The target is a tail assembly chaperone with this sequence: MEIELNINGEIKKFTRTKPLSLADTLLALELQLKQQKRAEKESETAKDLKDNLSDICEFLSKFFDNQFSLKEAYEGLDPKSIATVNRFVEQALGGEDENL

The starting binder is a nanobody of 126 residues, numbered sequentially along the chain: EVQLLESGGGEVQPGGSLRLSCAASGFTISSVPSSWYRQAPGKQREWVSTIISRRIIYYAESVKGRFTISRDNAKNTLYLQMSSLRAEDTAVYYCAARDPEREASLLFFKHNFDYWGQGTLVTVKP

Here is the predicted structure of the unmutated complex.
């Protein structure tokens, strides 16, 4: 599993090589719980938007063994890479490569 | 040409169940975030549920525990299984999907849907 971040103007690639474990499942469940609670709000504030991005970046940093910080993920993740982060969450929850 | 077509609406007694279907054509429904919305007469359209992937699903508080969103890839169809229906669930239900070629919004799965069906009416009798 790999992710690219723009860090100080350079594209850096990070690799996760360790097997998925229940620790990864817990990271994904914690993210989902926060996102479900946020989804139940009637209207979203600027803080809600920032907290959602922070939660995604925290998951990503921890999923990659803190090879990069939350700040580096927030500042360096291409917006188009959110689909890749979703795949990591799905796999951490025990998902396989299926046609959903 | 992208199309979404809802069906399965109708009249039901309180406590009843209905299954809504949304047949997609012109794209693969499972490749993009897909949602149900509803609009009661005189009210703004309200988010109901979104499926991003098989294990990444979110619900509005008002329907959580009563409604289940799913997709059938073989039929290219999005579903909403509704149970324990209440009078306040009376609305036109719309399915929605993101354009697979548009740059995705990152922030929330309750926004930025590009394709919409024409709706199917669900009436829960008083």
């Amino acid at each position: 599993m790999e992710i690219e971040l723009n860090i100080n103007g350079e594209i850096k690639k990070f690799t996760r090589t360790k097997p998925l474990s229940l620790a990864d499942t817990l990271l994904a469940l914690e993210l989902q719980l926060k996102q479900q609670k946020r989804a139940e709000k009637e209207s979203e504030t600027a803080k809600d938007l920032k907290d959602n991005l922070s939660d995604i970046c925290e998951f990503l940093s921890k999923f990659f063994d803190n090879q990069f910080s939350l700040k580096e993920a927030y500042e360096g993740l291409d917006p188009k890479s959110i689909a890749t982060v979703n795949r990591f969450v799905e796999q951490a929850l025990g998902g396989e490569d299926e046609n959903l | 040409e992208v199309q979404l077509l809802e069906s399965g609406g109708g009249e039901v007694q309180p406590g009843g169940s209905l299954r809504l279907s949304c047949a997609a054509s012109g794209f693969t429904i499972s490749s993009v975030p897909s949602s149900w919305y509803r609009q009661a007469p005189g009210k703004q359209r309200e988010w109901v549920s979104t499926i991003i992937s098989r294990r990444i699903i979110y619900y509005a508080e008002s329907v959580k525990g009563r409604f289940t969103i799913s997709r059938d890839n073989a039929k290219n169809t999005l579903y909403l299984q509704m149970s324990s229906l209440r009078a306040e669930d009376t609305a036109v239900y719309y399915c929605a999907a993101r354009d697979p070629e548009r740059e995705a919004s990152l922030l929330f799965f309750k926004h930025n849907f590009d394709y919409w069906g024409q709706g199917t009416l669900v009436t829960v009798k008083p």

The site is mostly helical. The binder's CDR2 loop lies between target Gln32, Gln35 and Gln36 on one side and target Asn86, Val89 and Glu90 on the other. CDR3 reaches from target Ala39 and Glu44 to target Pro79 and Ile82, while framework residues meet target Ala39 and Glu40. Every structure and outcome here is computed, with nothing measured. Each round modifies the best design so far, called the template.

Round 1 makes the replacement Ser105→Asn in CDR3, where the serine has no steady contact with the target. Predicted affinity is maintained. The longer amide only grazes target Ile82, probably too lightly to matter, and the template keeps serine.

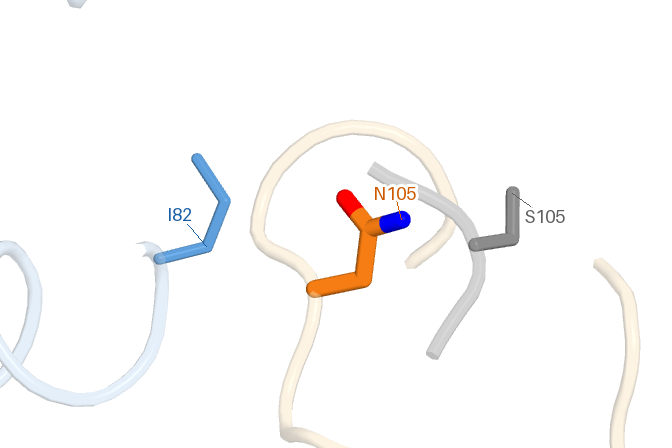
Ser105→Asn near target Ile82, with the old binder laid onto the new pose; the old side chain is gray, the new one orange and target residues blue. In every panel, a dashed line is a polar contact in that particular model; the text goes by what most predictions agree on, which may be fewer bonds.

Round 2 pairs Arg55→Tyr in CDR2 with Leu106→Trp in CDR3. The arginine forms a salt bridge with target Glu90 and lies against it, Leu93, Gly94 and Gly95; the leucine touches target Pro79 and Ile82. Next to the template, the variant is predicted to bind far worse, and it is dropped. Tyr55 loses the salt bridge, a backbone hydrogen bond to Glu90, and contact with Leu93 and Gly94. Trp106 meets target Ile82 and Asn86. Removing the positive charge beside a glutamate is a plausible cost, though the bulky indole may contribute.

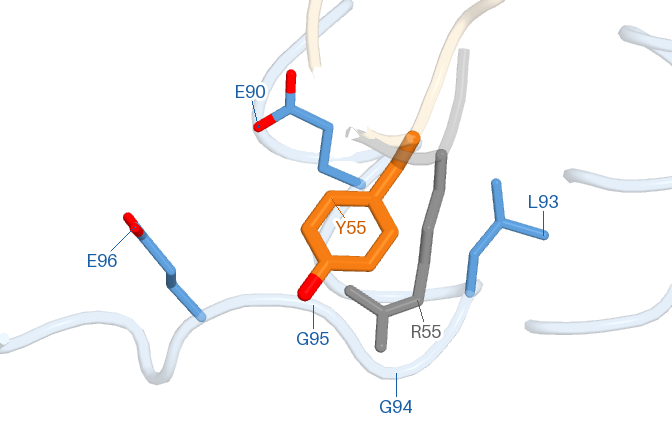
Arg55→Tyr with target Glu90, Leu93, Gly94, Gly95 and Glu96.

Round 3 introduces Phe108→His and Lys110→Tyr in CDR3. The phenylalanine brushes target Asn52, and the lysine hydrogen-bonds to the backbone of target Ala39 and Lys41. This binder matches the template in predicted affinity and is not adopted. His108 has no steady partner, whereas Tyr110 hydrogen-bonds to target Arg38 and lies against it, Ala39, Glu44 and Asn52. Binder His111 takes over the lysine's hydrogen bonds but gives up its own to Glu44, so gains and losses may cancel.

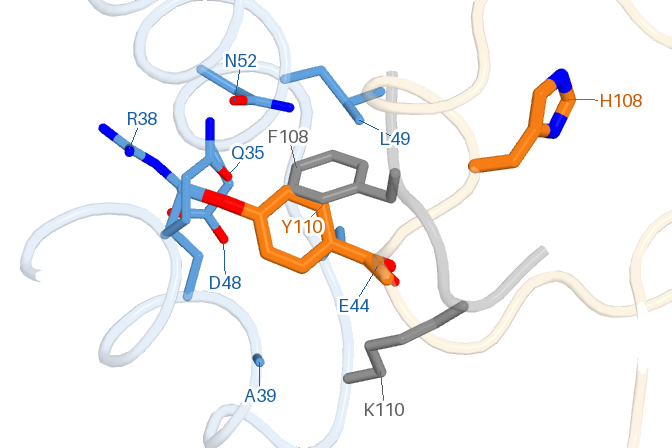
Lys110→Tyr and Phe108→His among target residues including Arg38, Ala39, Glu44 and Asn52.

Round 4 tries Leu106→Gly and Leu107→Lys. The first leucine rests on target Pro79 and Ile82, the second on target Leu49 and Leu53. The pair is expected to make the binder neither tighter nor looser, and the template stands. Neither new residue holds a steady contact, so the contacts do not explain why shedding this hydrophobic packing costs so little.

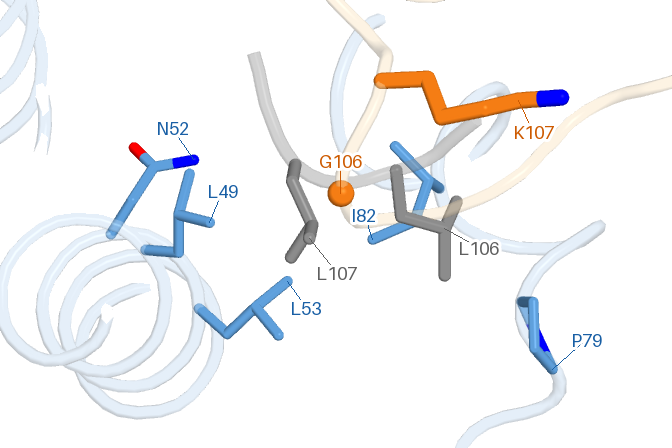
Leu106→Gly and Leu107→Lys with target Leu49, Asn52, Leu53, Pro79 and Ile82.

Round 5 makes Leu107→Gly alone, at the side chain that touches target Leu49 and Leu53. The variant loses predicted affinity, so leucine stays. Glycine makes no lasting contact; binder Leu106 also leaves target Ile82, and binder Phe109 trades target Ala39 for Asn52. Lost packing cannot be the whole explanation, given round 4. Perhaps glycine at this particular position loosens the loop in a way that lysine does not.

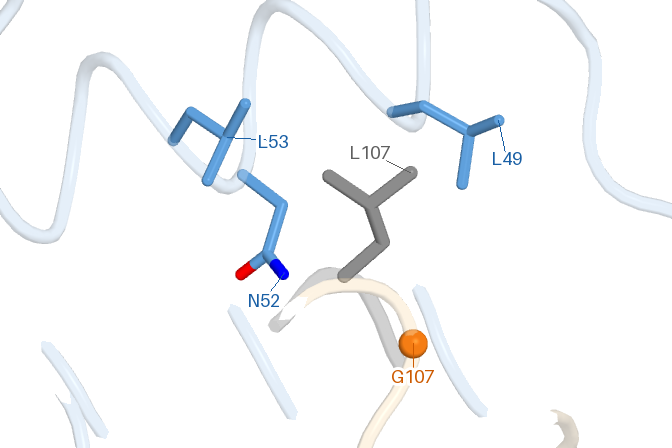
Leu107→Gly with target Leu49, Asn52 and Leu53.

Round 6 combines Ser53→Thr in CDR2 with Phe109→Tyr in CDR3. The serine hydrogen-bonds to target Glu90, and the phenylalanine lies on target Gln35 and Ala39. Computed affinity holds steady, and neither replacement is kept. Thr53 preserves the hydrogen bond and touches target Leu100. Tyr109 stays on Ala39 and hydrogen-bonds to the backbone of Gln35 and Ala39. Those new bonds may only repay the cost of taking the hydroxyl out of water.

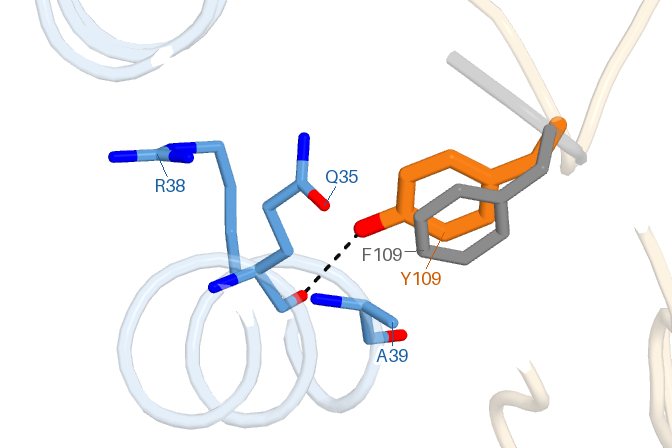
Phe109→Tyr with target Gln35, Arg38 and Ala39.

Round 7 makes Arg55→Thr and Leu107→Met, changing the salt-bridge partner of target Glu90 and the leucine on target Leu49 and Leu53. The variant is modelled to bind far worse than the template and is set aside. It cannot be placed reliably on the target, so its contacts are unknown. A short, neutral threonine is unlikely to cover the surface that arginine does, but its effect cannot be separated from the methionine's.

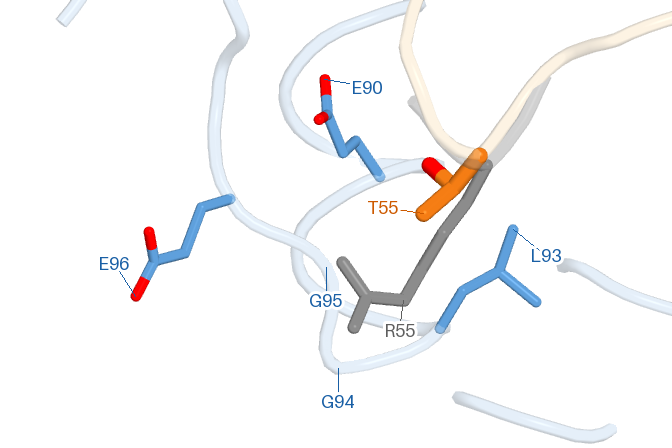
Arg55→Thr with target Glu90, Leu93, Gly94, Gly95 and Glu96.

Round 8 joins Arg55→Tyr to Lys110→Thr. The arginine pairs with target Glu90, and the lysine bonds to the backbone of target Ala39 and Lys41. This binder underperforms the template in the prediction and is discarded. Tyr55 again lacks the salt bridge, Thr110 only skims target Glu44 and Leu49, and binder Tyr58 loses its hydrogen bond to target Gln35. Three variants without Arg55 have now fallen behind, which suggests that it matters, although each carries a second replacement.

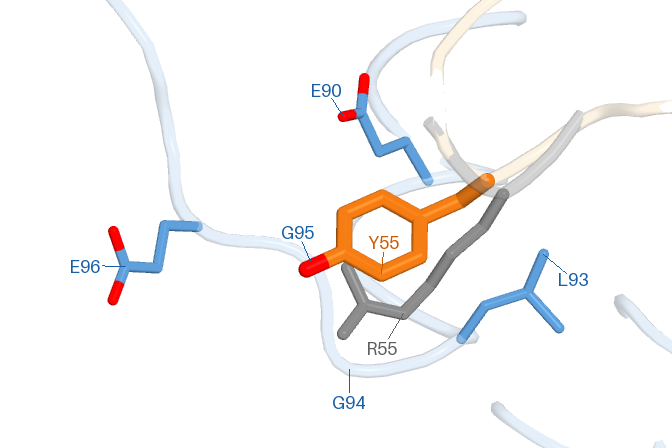
Arg55→Tyr beside target Glu90 and the stretch from Leu93 to Glu96.

Round 9 tests His111→Arg in CDR3, where the histidine hydrogen-bonds to target Glu44. Predicted binding is neither tighter nor looser, and histidine remains. The arginine forms a salt bridge with the same glutamate. Because Glu44 sits in a loop, the cost of desolvating and ordering two flexible charges may offset their attraction.

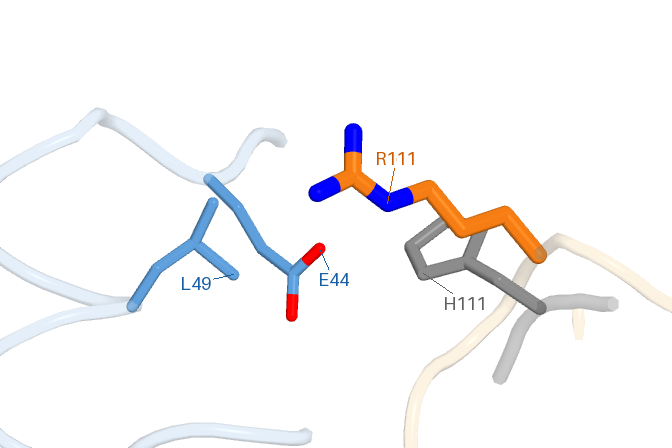
His111→Arg with target Glu44 and Leu49.

Round 10 makes Arg98→Ala and Ala104→Gly, at CDR3 positions with no steady target contact. The variant gains predicted affinity and becomes the template. Neither new residue engages the target, but binder Leu107 takes over from Leu106 against target Ile82. The contacts do not account for the gain; one or both replacements may help the loop settle into its bound shape.

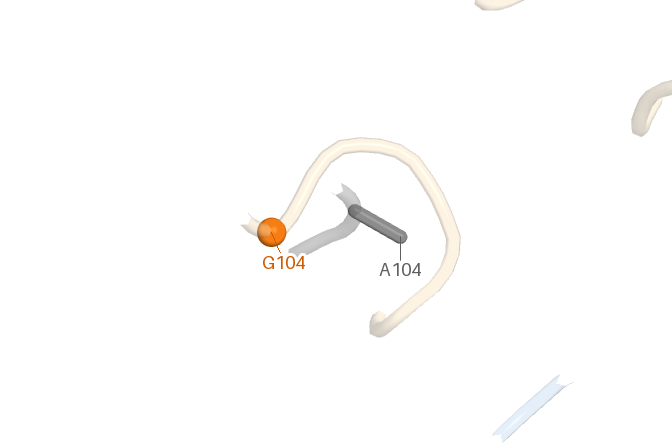
Ala104→Gly, with the old binder laid onto the new pose and no target residue close enough to draw.

Round 11 repeats Ser105→Asn on the new template, where the serine still lacks a steady partner. Predicted affinity is maintained, and serine again stays. The asparagine makes no lasting contact either. Nearby, binder Glu103 and Leu106 pick up target Lys80 and Ile82 respectively, apparently to little effect.

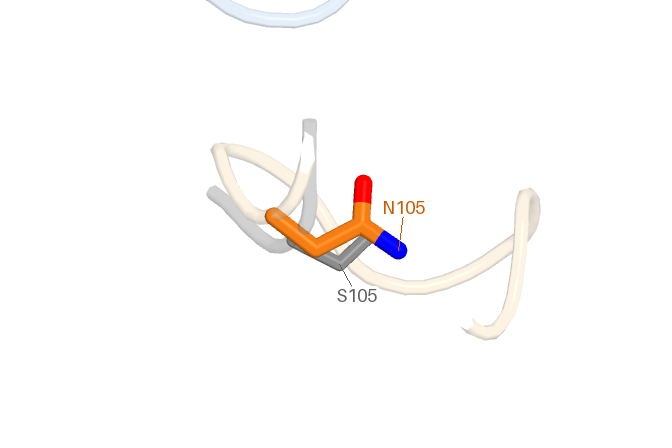
Ser105→Asn, with no target residue near enough to be shown.

Round 12 pairs Ser53→Glu with Leu106→Phe. The serine hydrogen-bonds to target Glu90, while the leucine now only brushes target Ile82 and Ala83. Next to the template, the variant is predicted to bind better, and both replacements are carried forward. Glu53 lies along target Asn86 and Glu90, Phe106 settles on Ile82 and Ala83, and the backbone of binder Arg54 gains a hydrogen bond to Glu90. Fuller packing may outweigh the drawback of bringing two glutamates together, though neither replacement can be credited alone.

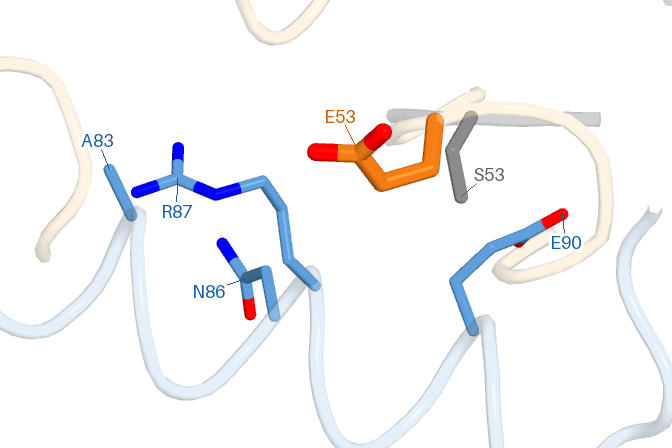
Ser53→Glu with target Ala83, Asn86, Arg87 and Glu90.

Round 13 introduces Arg54→Gly in CDR2 and Leu107→Gln in CDR3. The arginine bonds through its backbone to target Glu90, and the leucine now rests on target Pro79. This binder falls far short of the template in predicted affinity and is not kept. No trustworthy bound arrangement emerges. Glycine may make CDR2 too flexible, or polar glutamine may suit the proline surface poorly, but there are no contacts to decide between them.

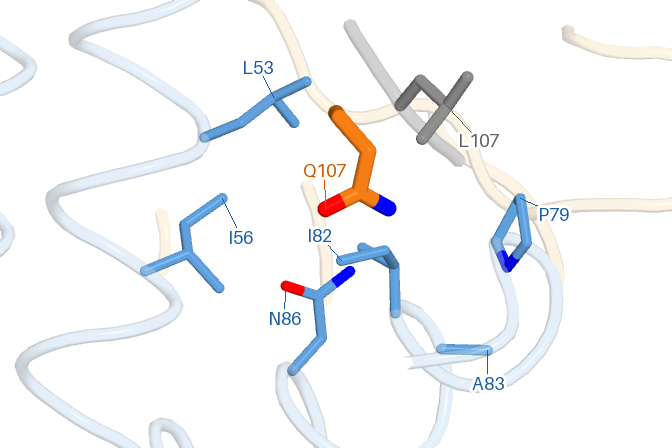
Leu107→Gln, laid onto the earlier design's pose, with target residues including Leu53, Pro79 and Ile82.

Round 14 makes Tyr58→Thr in CDR2 and Phe109→Thr in CDR3. The tyrosine spans target Gln32, Gln35 and Gln36, and the phenylalanine covers target Gln35 and Ala39. The pair is expected to make a far looser binder, so the template is unchanged. Again the binder has no dependable position on the target. Small, branched threonines probably cannot replace the broad faces that two aromatic rings present to this helix.

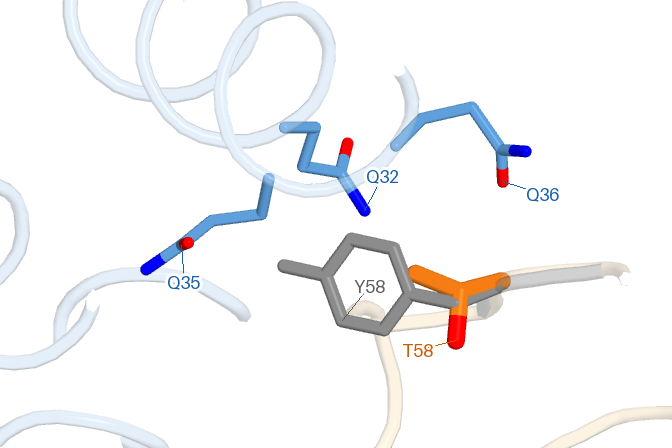
Tyr58→Thr, laid onto the earlier design's pose, with target Gln32, Gln35 and Gln36.

Round 15 tests Glu53→Phe, where the glutamate lies against target Asn86 and Glu90. The variant gains predicted affinity and becomes the template. The ring keeps both contacts and adds target Arg87, while binder Phe106 reaches Asn86 and binder Arg55 regains target Gly94. Phenylalanine likely helps by covering more of the helix and by removing a negative charge beside Glu90.

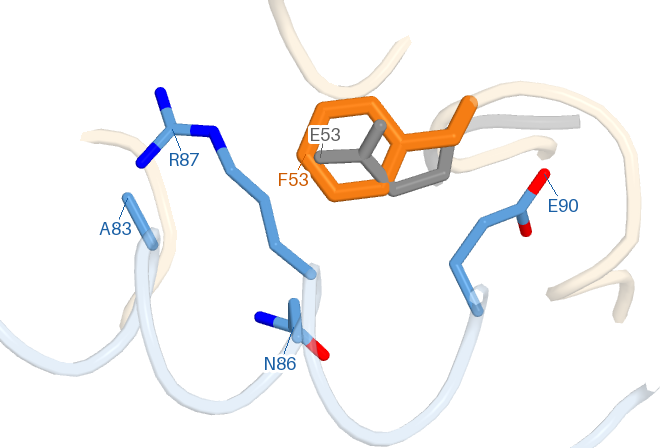
Glu53→Phe with target Ala83, Asn86, Arg87 and Glu90.

Round 16 makes Phe109→Gly, at the ring that covers target Gln35 and Ala39. Predicted affinity worsens greatly, and phenylalanine is retained. Gly109 merely grazes target Glu44. Binder Phe108 moves onto the vacated surface, but binder Phe106 loses target Asn86 and binder Leu107 loses target Pro79. This single replacement suggests that the ring at 109 both covers the helix and holds CDR3 in register.

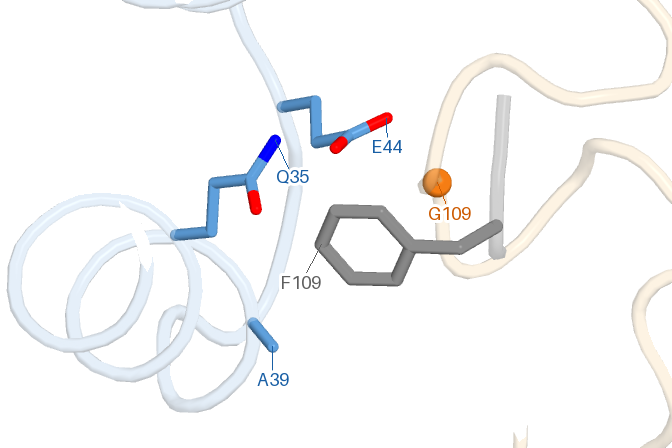
Phe109→Gly with target Gln35, Ala39 and Glu44.

Round 17 tries Phe106→Tyr, adding a hydroxyl to the ring that touches target Ile82, Ala83 and Asn86. The variant is modelled to bind worse than the template and is dropped. Tyr106 keeps the first two contacts but loses Asn86, and binder Glu103 comes close to the like charge of target Asp78. The hydroxyl may fit this largely nonpolar patch poorly and shift the loop.

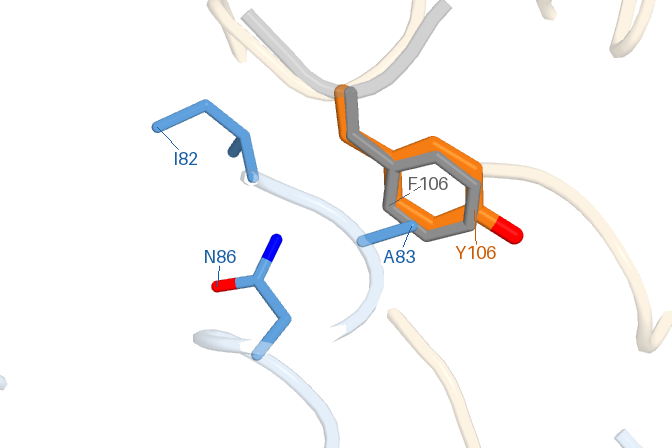
Phe106→Tyr with target Ile82, Ala83 and Asn86.

Round 18 combines Ile56→Leu and Ile57→His in CDR2. The first isoleucine sits against target Asn86, Val89 and Glu90, and the second skims target Gln32 and Gln36. This binder is predicted to underperform the template, which keeps both isoleucines. Leu56 loses Glu90, His57 remains peripheral, and binder Arg55 loses its backbone hydrogen bond to Gln32. Altered branching at 56 may spoil a close fit, although the histidine could also disturb the loop.

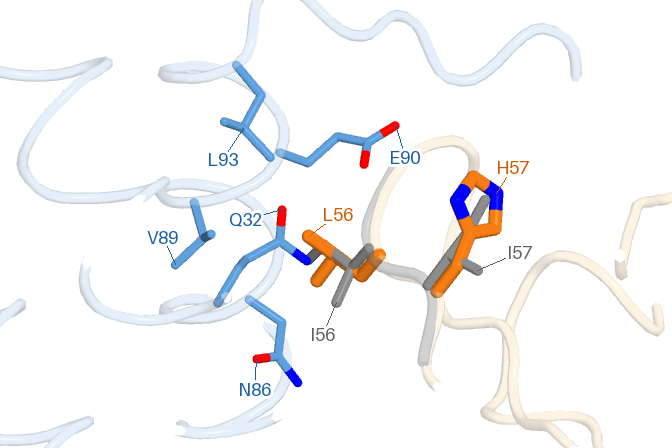
Ile56→Leu and Ile57→His with target Gln32, Asn86, Val89, Glu90 and Leu93.

The best design overall is the template from round 15, which carries Ser53→Phe, Arg98→Ala, Ala104→Gly and Leu106→Phe. It is predicted to bind far better than the starting binder, and its interface is modelled with confidence.

Its sequence is: EVQLLESGGGEVQPGGSLRLSCAASGFTISSVPSSWYRQAPGKQREWVSTIIFRRIIYYAESVKGRFTISRDNAKNTLYLQMSSLRAEDTAVYYCAAADPEREGSFLFFKHNFDYWGQGTLVTVKP

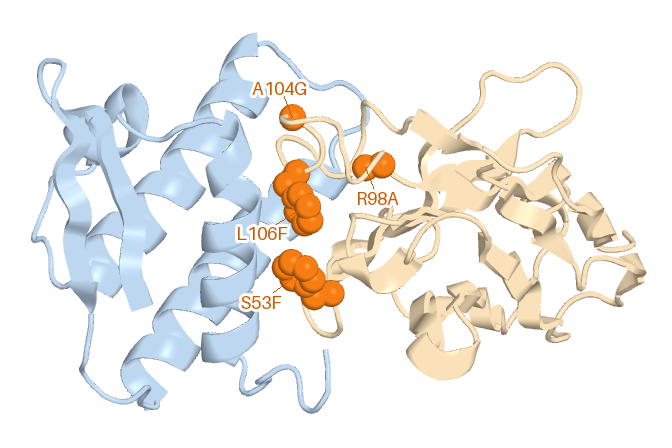
The final complex, with the target pale blue, the binder pale orange and the side chains that differ from the start as orange spheres.

For this target, the predictions favor broad side chains laid across two helical surfaces. On the surface from target Ile82 to Glu90, they favor phenylalanine at binder positions 53 and 106, together with the original Ile56 and Arg55, whose long side chain reaches target Leu93 and the glycines beyond. On the surface from target Gln32 to Ala39, they favor aromatic rings: Tyr58, tested only in a pair, and phenylalanine or tyrosine at 109. The small residues Ala98 and Gly104 are favored together, possibly for the shape they allow CDR3.

The polar replacements tried at binder positions 105, 110 and 111 bring no predicted gain. The predictions argue against glycine at 107 or 109 and a ring hydroxyl at 106. Less directly, because these were changed only in pairs, they also argue against giving up Arg54, Arg55 or the isoleucines at 56 and 57.